# Changing a minibinder against DarP, variant by variant

The target was the bacterial dual-action ribosomal maturation protein DarP.

Target sequence: MTDFIHGDTWDEEEGKSKSQVKREMHELQKLGEELVALSAAARAKVPLDDELKDALQLADKLGNKREALRRHIQFIGRLMRSRDLEPIEQALAILRNTNQAATRQFHKVEHWRDKLLSDNDALTEFIAAYPDVDVQQLRQLIRNAKKEQEKQQPPKYYRELFQLIKPLIITE

Starting binder: DREEFLREIKEAFEKAKESGSEKAEEFKNLYDEYRRILYMNGSVDEDTFKEFKKKFIIILIREQ

Predicted structure:
């Protein structure tokens, strides 16, 4: 009987199936992609050894050389196998959490801005939540932003409204 | 350049959406974030622009 090998019996004895190995290689490549995508400032916060630093610098030099960059990211993924990834993953998790928190705060400011322009009760709610706001300036920006939208003018006051309320909502 | 890049991201999103690629969600998120920065600030500084270009290329070259 020469049927196709159905029993990859060594998969569990070696601790991994072919599907598990492919999935782990994919995850390591994704980790490498994340490192390549970081700005220099963000990457400086990740504990990288000299070998990874050199590989990431080469990735930066490859720029838009797409095939070379793709192959090099695969190489970076393979480099991940030879080291303790926990410090790297912890640093990336912190960076992701910081970015996600910043994104949520940014969307909160956008939500308030749009609510202030669409809901007449929102002004009172905002002042109650953020009593330090310059109410006179806030009222004026809301009126001007509504008028510029009505007249299809460039969104000058729409942007200024965001800038006024942002530091009140995002206090650190 | 910076405004042309916004159109490039949008085109990539639309192509990925038509093909049902999981890249479509990543391009949409990249487009939305870049558009907000460009629109709300009136410009995109050089470091931010380089960062978005890197992210765009990485999504493009990923094998599906």
């Amino acid at each position: 009987m020469t049927d196709f090998i159905h029993g990859d019996t060594w998969d569990e004895e070696e601790g991994k199936s072919k599907s598990q190995v492919k999935r782990e290689m994919h995850e390591l490549q994704k980790l490498g992609e994340e490192l390549v995508a970081l700005s220099a400032a963000a990457r400086a916060k990740v504990p990288l050894d000299d070998e990874l630093k050199d590989a990431l610098q080469l990735a930066d030099k490859l720029g838009n050389k797409r095939e070379a960059l793709r192959r090099h990211i695969q190489f970076i993924g393979r480099l991940m196998r030879s080291r303790d990834l926990e410090p790297i993953e912890q640093a990336l998790a912190i960076l992701r959490n910081t970015n996600q928190a910043a994104t949520r705060q940014f969307h909160k400011v956008e939500h308030w801005r749009d609510k202030l322009l669409s809901d007449n009760d929102a002004l009172t709610e905002f002042i109650a939540a953020y009593p330090d706001v310059d109410v006179q300036q806030l009222r004026q920006l809301i009126r001007n932003a509504k008028k510029e939208q009505e007249k299809q003018q460039p969104p000058k006051y729409y942007r200024e409204l965001f800038q006024l309320i942002k530091p009140l909502i995002i206090t650190e | 350049d910076r405004e042309e890049f916004l159109r490039e991201i949008k085109e990539a999103f639309e192509k990925a959406k038509e093909s049902g690629s999981e890249k479509a969600e990543e391009f949409k998120n990249l487009y939305d974030e870049y558009r907000r920065i460009l629109y709300m600030n009136g410009s995109v500084d050089e470091d931010t622009f380089k960062e978005f270009k890197k992210k765009f290329i990485i999504i493009l070259i990923r094998e599906q």

Every structure and binding outcome here was computed rather than measured.

## Variant 1: Met40→Ala + Lys54→Met + Leu60→Ala

Met40→Ala + Lys54→Met + Leu60→Ala was predicted to be a wash, leaving the starting design as the current lead. On binder helix 3, Lys54 had formed a salt bridge with target Asp60 and hydrogen bonds to the backbone of target Val36 and Leu38, but lay near the target's positively charged Arg43. Met54 simply rested against target Val36, so relief from repulsion may have offset the lost bonds. On helix 2, Ala40 still touched target Phe162, while binder Arg36 lost contact with target Phe106.

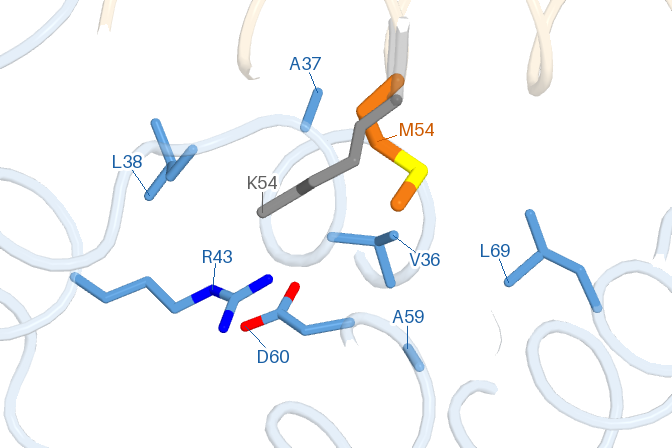
Lys54→Met near target Val36, Arg43 and Asp60, with the old side chain gray, the new one orange and target residues blue. These views use one predicted model apiece and draw its polar contacts as dashes; some don't hold up in repeat predictions, and the text doesn't count them.

## Variant 2: Tyr39→His + Lys54→Arg + Ile57→Ala

Swapped into the current lead, Tyr39→His + Lys54→Arg + Ile57→Ala impaired predicted binding and was dropped. His39, on helix 2, reached target Phe106 and Gln163. Arg54 retained the salt bridge to target Asp60 and the unfavorable proximity to target Arg43, but lacked lysine's backbone hydrogen bonds. Shortening Ile57 removed its contact with target Asn64, and binder Glu63 lost its salt bridge to target Arg70. Any of these losses could have contributed.

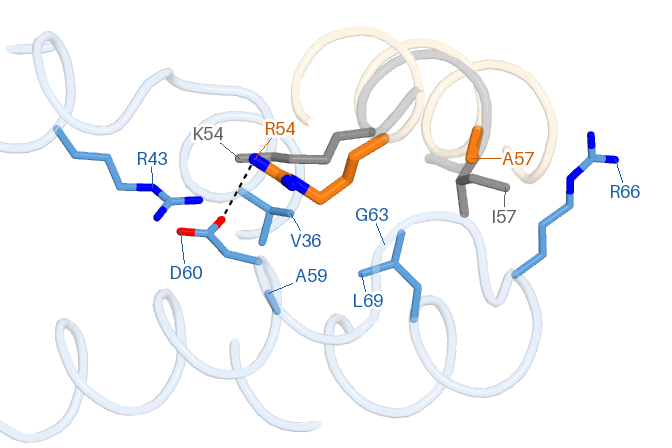
Lys54→Arg and Ile57→Ala with target Arg43, Asp60 and Arg66.

## Variant 3: Leu60→Ala

Upon Leu60→Ala, the complex was predicted to form about as readily, and the current lead stayed. This helix 3 leucine had only grazed target Arg66, and alanine made no lasting contact, so there was apparently little to lose.

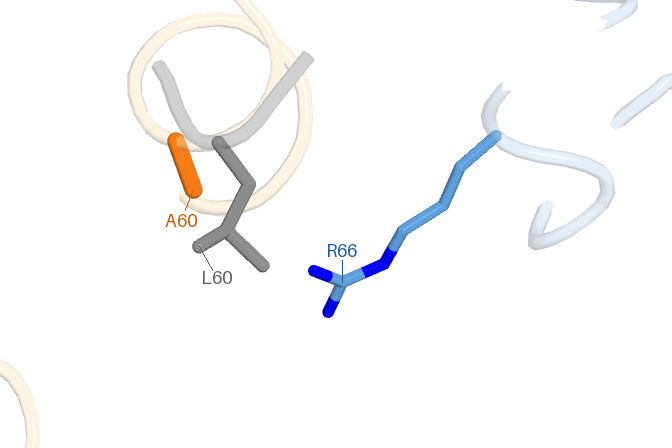
Leu60→Ala beside target Arg66.

## Variant 4: Lys55→Glu + Ile58→Val + Ile61→Phe

Lys55→Glu + Ile58→Val + Ile61→Phe was a large predicted setback and was discarded. Along helix 3, Lys55 had leaned on target Ala37, Ile58 on target Glu33, Val36 and Ala37, and Ile61 on target Arg66, Leu69 and Arg70. The variant could not be placed reliably on DarP, so its contacts were unknown. Reversing a charge while resizing both isoleucines may have spoiled the fit of this helix face, but no single change could be blamed.

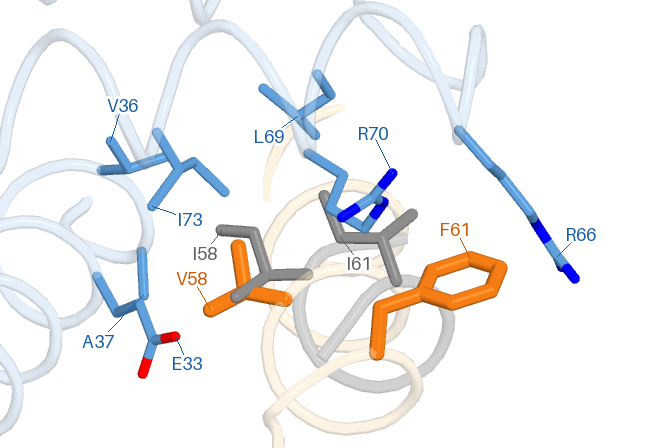
Ile58→Val and Ile61→Phe among target Glu33, Val36, Leu69 and Arg70.

## Variant 5: Asp1→Ser + Ala12→Asp + Met40→Asn

Introduced into the current lead, Asp1→Ser + Ala12→Asp + Met40→Asn boosted predicted binding, and all three changes were carried forward. Asn40 kept methionine's contact with target Phe162 and added hydrogen bonds to target Glu110 and Arg113. Nearby, binder Arg36 gained contact with target His107 and a salt bridge to target Glu110.

An amide can both donate and accept hydrogen bonds, which suits a patch of mixed charge. Binder positions 1 and 12 had no stable contact before or after, making Asn40 the plausible contributor, although it was never tested alone.

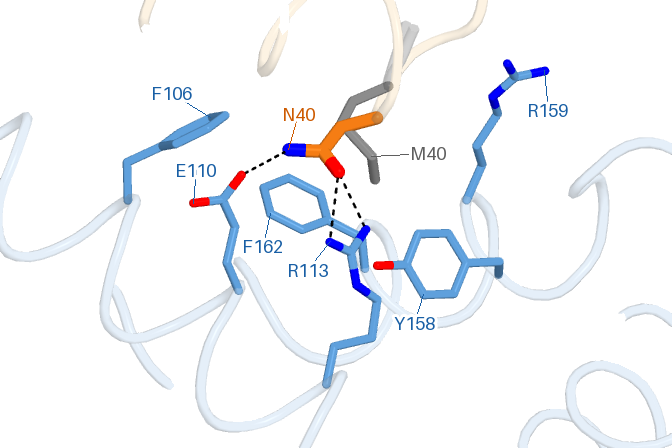
Met40→Asn with target Glu110, Arg113 and Phe162.

## Variant 6: Arg36→Thr + Lys54→Met + Leu60→Gln

With Arg36→Thr + Lys54→Met + Leu60→Gln, the modelled complex formed about as readily, and the changes were not kept. Thr36 touched target Phe106 but gave up arginine's bonds to target His107 and Glu110. Met54 again traded polar interactions for contact with target Val36. New hydrogen bonds, from Gln60 to target Arg66 and from binder Asn40 to target Gln163, may have balanced the losses.

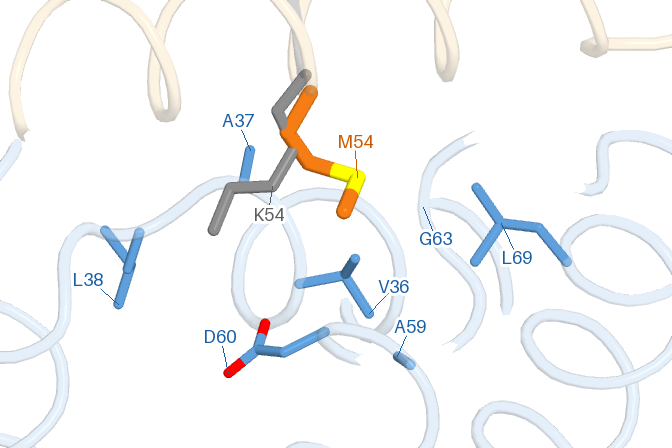
Lys54→Met near target Val36, Leu38 and Asp60.

## Variant 7: Glu33→Asp + Leu60→Ile + Glu63→Met

Glu33→Asp + Leu60→Ile + Glu63→Met came out roughly even in the predictions, so the current lead remained. Binder Asp33 and Ile60 only brushed target His107 and Arg66, respectively. In the binder's tail, Met63 lost glutamate's salt bridge to target Arg70, while on helix 1, Asp12 gained one with target Arg66. One charge pair perhaps compensated for the other.

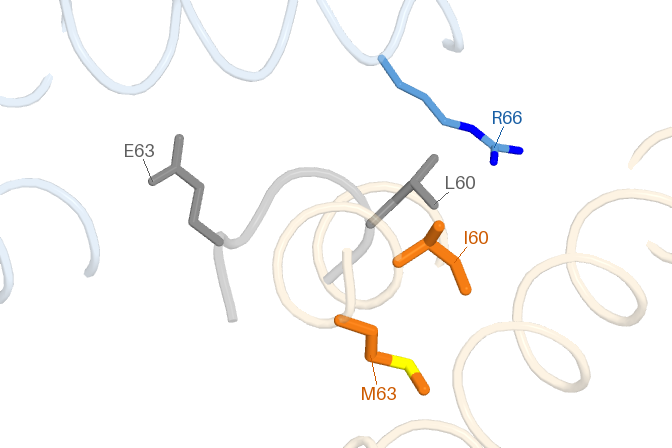
Glu63→Met and Leu60→Ile with target Arg66, the old binder overlaid on the new pose.

## Variant 8: Ile58→Tyr

Placed in the current lead, Ile58→Tyr severely impaired predicted binding and was rejected. Isoleucine had nestled against target Glu33, Val36 and Ala37, whereas tyrosine left no trustworthy model of the complex. This close meeting of helices probably had no room for a large aromatic ring.

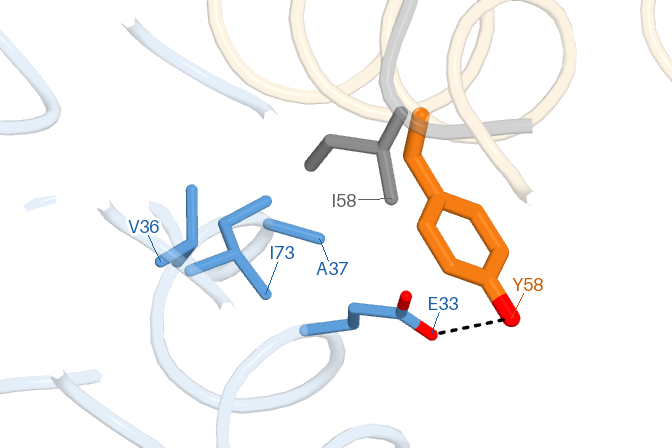
Ile58→Tyr with target Glu33, Val36, Ala37 and Ile73.

## Variant 9: Tyr39→Leu

Upon Tyr39→Leu, the complex was predicted to form more readily, and this variant became the current lead. By this stage, Tyr39 lay against target Tyr158 and made a backbone hydrogen bond with target Arg159. Leucine preserved both and also touched target Pro155, while binder Asn40 gained a backbone hydrogen bond with target Gln163. The smaller, branched side chain may have let helix 2 settle more snugly.

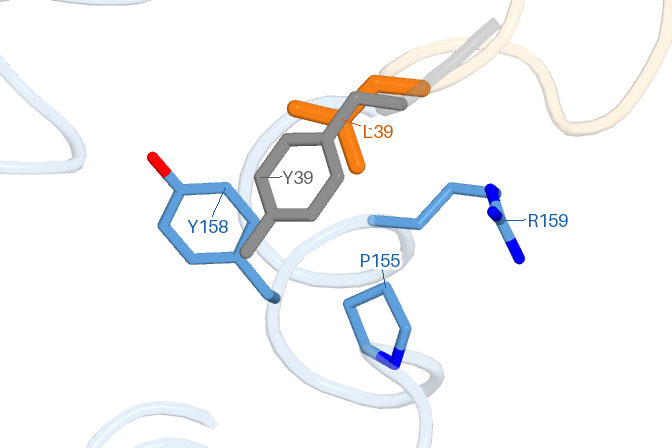
Tyr39→Leu beside target Pro155, Tyr158 and Arg159.

## Variant 10: Ile61→Tyr

Ile61→Tyr was a predicted setback, so isoleucine stayed. Tyrosine still met target Arg66 and Arg70 but no longer reached target Leu69, and binder Arg36 stopped resting against target His107. Binder Asp12 and Glu51 gained interactions with target Arg66 and Ser39, respectively, yet these apparently could not replace the lost hydrophobic fit.

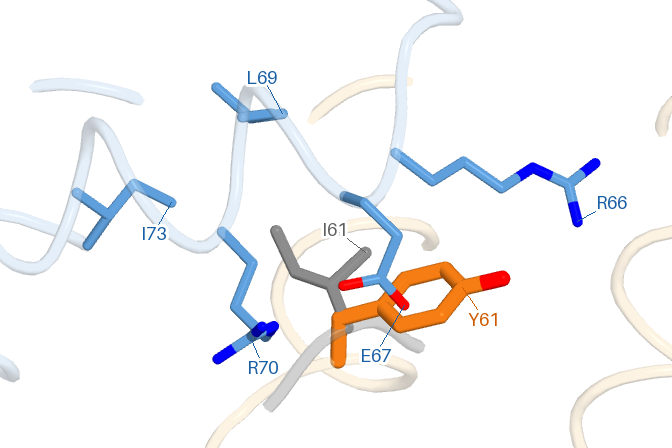
Ile61→Tyr among target Arg66, Leu69 and Arg70.

## Variant 11: Lys28→Val + Lys54→Met + Leu60→Ala

Swapped into the current lead, Lys28→Val + Lys54→Met + Leu60→Ala strengthened predicted binding, and all three changes were kept. Met54 lay against target Val36, giving up lysine's polar bonds but removing a positive charge near target Arg43. Ala60 only skimmed target Arg66, and position 28 on helix 2 had no stable contact either way. Elsewhere, binder Asp12 gained a salt bridge to target Arg66, and binder Glu51 and Lys55 met target Ser39 and Ala37, respectively.

Met54 and Ala60 had both appeared in neutral variants. The gain may therefore have depended on Val28 or on the changes already adopted, and the contacts did not settle which.

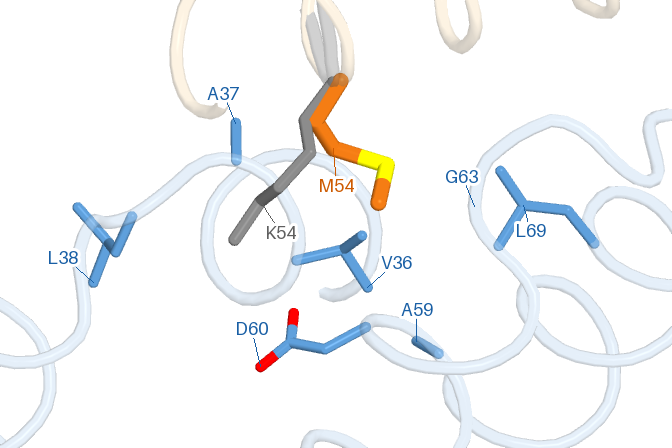
Lys54→Met with target Val36, Ala37 and Asp60.

## Variant 12: Lys50→Gln

After Lys50→Gln, the complex was expected to form about as readily, and the current lead stood. Neither side chain at this helix 3 position engaged DarP consistently, which probably explained why the charge mattered little.

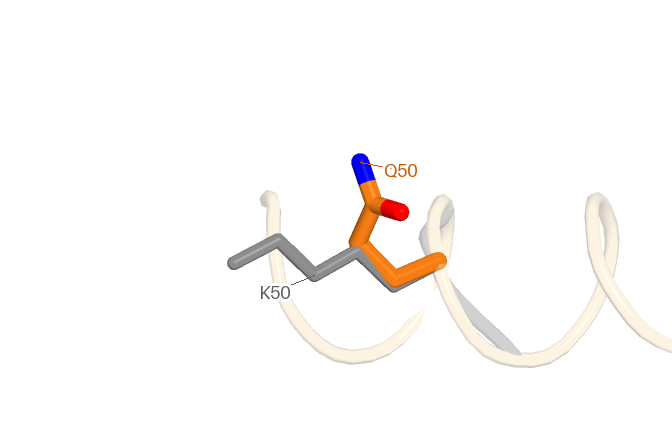
Lys50→Gln, with no target residue near enough to draw.

## Variant 13: Ile37→Phe + Lys50→Gln + Arg62→Lys

Ile37→Phe + Lys50→Gln + Arg62→Lys was computed to be a wash and was not adopted. Phe37 lost isoleucine's faint contact with target Phe106, and Gln50 stayed off the interface. Lys62 touched target Glu33 without arginine's salt bridge. Binder Ile61 gained a backbone hydrogen bond with target Arg70, while binder Asn41 lost its hydrogen bond to target Gln163 and binder Lys55 left target Ala37.

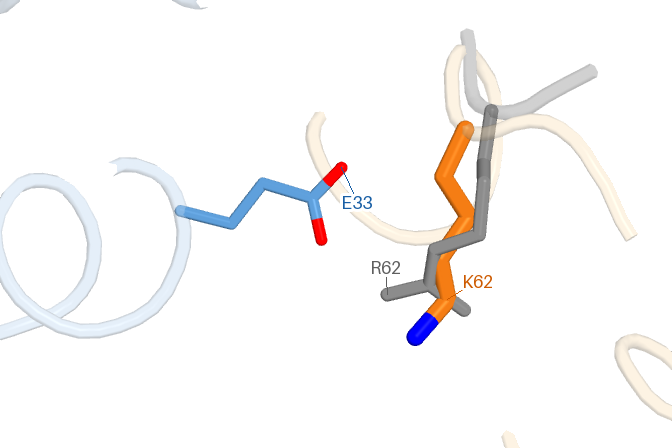
Arg62→Lys beside target Glu33.

## Variant 14: Arg62→Lys

Introduced alone, Arg62→Lys left predicted binding essentially unaltered, and arginine was retained. This residue, just past helix 3, again exchanged its salt bridge with target Glu33 for simple contact, and binder Lys55 again lost target Ala37. Keeping a positive charge near the glutamate may have been enough.

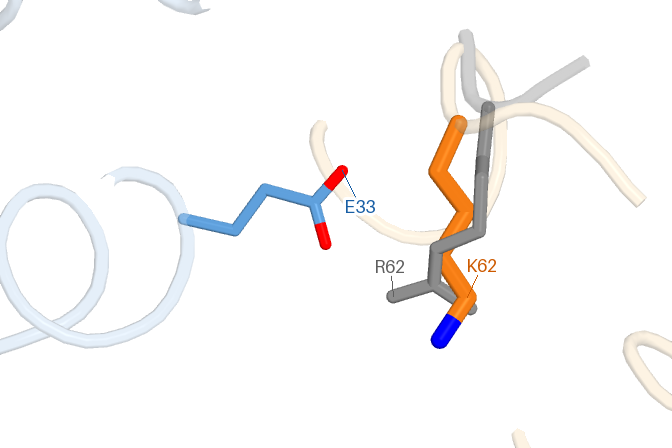
The Arg62→Lys change with target Glu33.

## Variant 15: Ile37→Phe

Upon Ile37→Phe, the modelled complex formed about as readily, so the current lead was unchanged. The glancing contact with target Phe106 disappeared, as did the hydrogen bond from binder Asn41 to target Gln163. Neither seemed to contribute much.

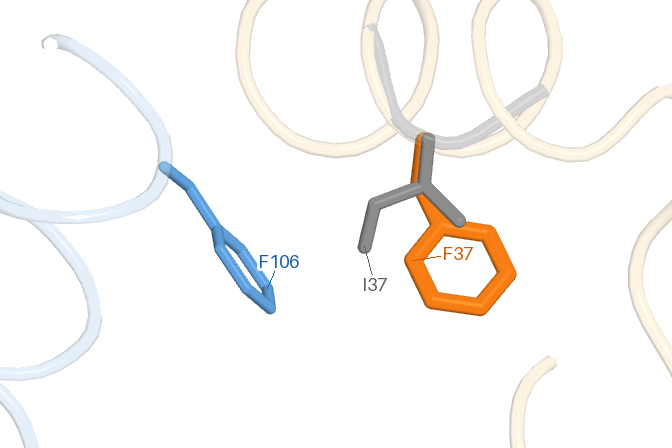
Ile37→Phe near target Phe106.

## Variant 16: Glu18→Lys

Glu18→Lys was predicted to make little difference and was not kept. This helix 1 position had no lasting contact with DarP before or after, consistent with its tolerating a charge reversal.

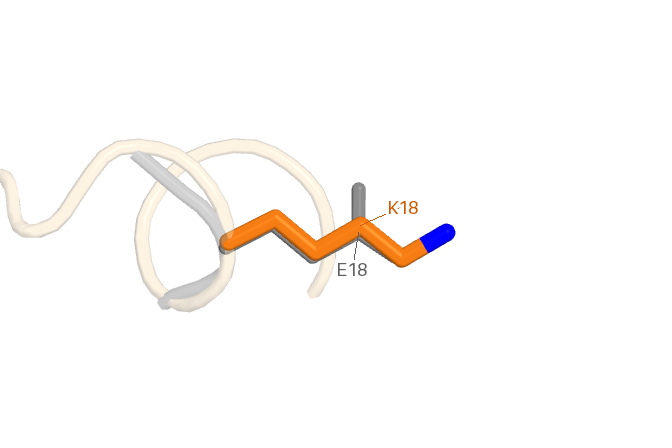
Glu18→Lys, with no target residue within drawing distance.

## The resulting design

Variant 11 was the best design overall, with far better predicted binding than the start and a confidently modelled interface. It carried Asp1→Ser + Ala12→Asp + Lys28→Val + Tyr39→Leu + Met40→Asn + Lys54→Met + Leu60→Ala.

Final binder: SREEFLREIKEDFEKAKESGSEKAEEFVNLYDEYRRILLNNGSVDEDTFKEFKMKFIIIAIREQ

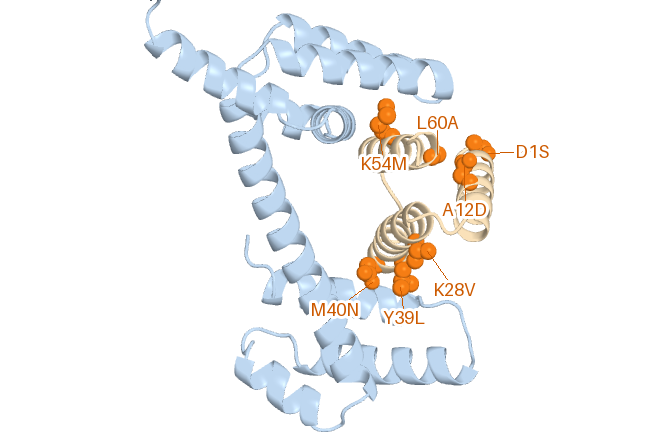
The whole final complex, with the target pale blue, the binder pale orange and side chains that differ from the start as orange spheres.

## What DarP wants from a binder

On helix 3, the predictions favored branched aliphatic side chains: Ile58 against target Glu33, Val36 and Ala37, and Ile61 against target Arg66, Leu69 and Arg70. They argued against aromatic rings at either position, with tyrosine especially costly at 58. Ile57, beside target Asn64, also seemed worth keeping, although it was only shortened alongside other changes.

On helix 2, they favored leucine over tyrosine at position 39, facing target Pro155 and Tyr158. The preferred designs also had a small polar amide, Asn40, bonding to target Glu110 and Arg113 while touching target Phe162.

Binder Met54 on target Val36 and salt bridges from binder Asp12, Arg36 and Arg62 to target Arg66, Glu110 and Glu33, respectively, supported the modelled interface, but none was shown to be essential. Binder positions 18, 37, 50 and 60 tolerated the substitutions tried, and changing them alone offered little predicted gain.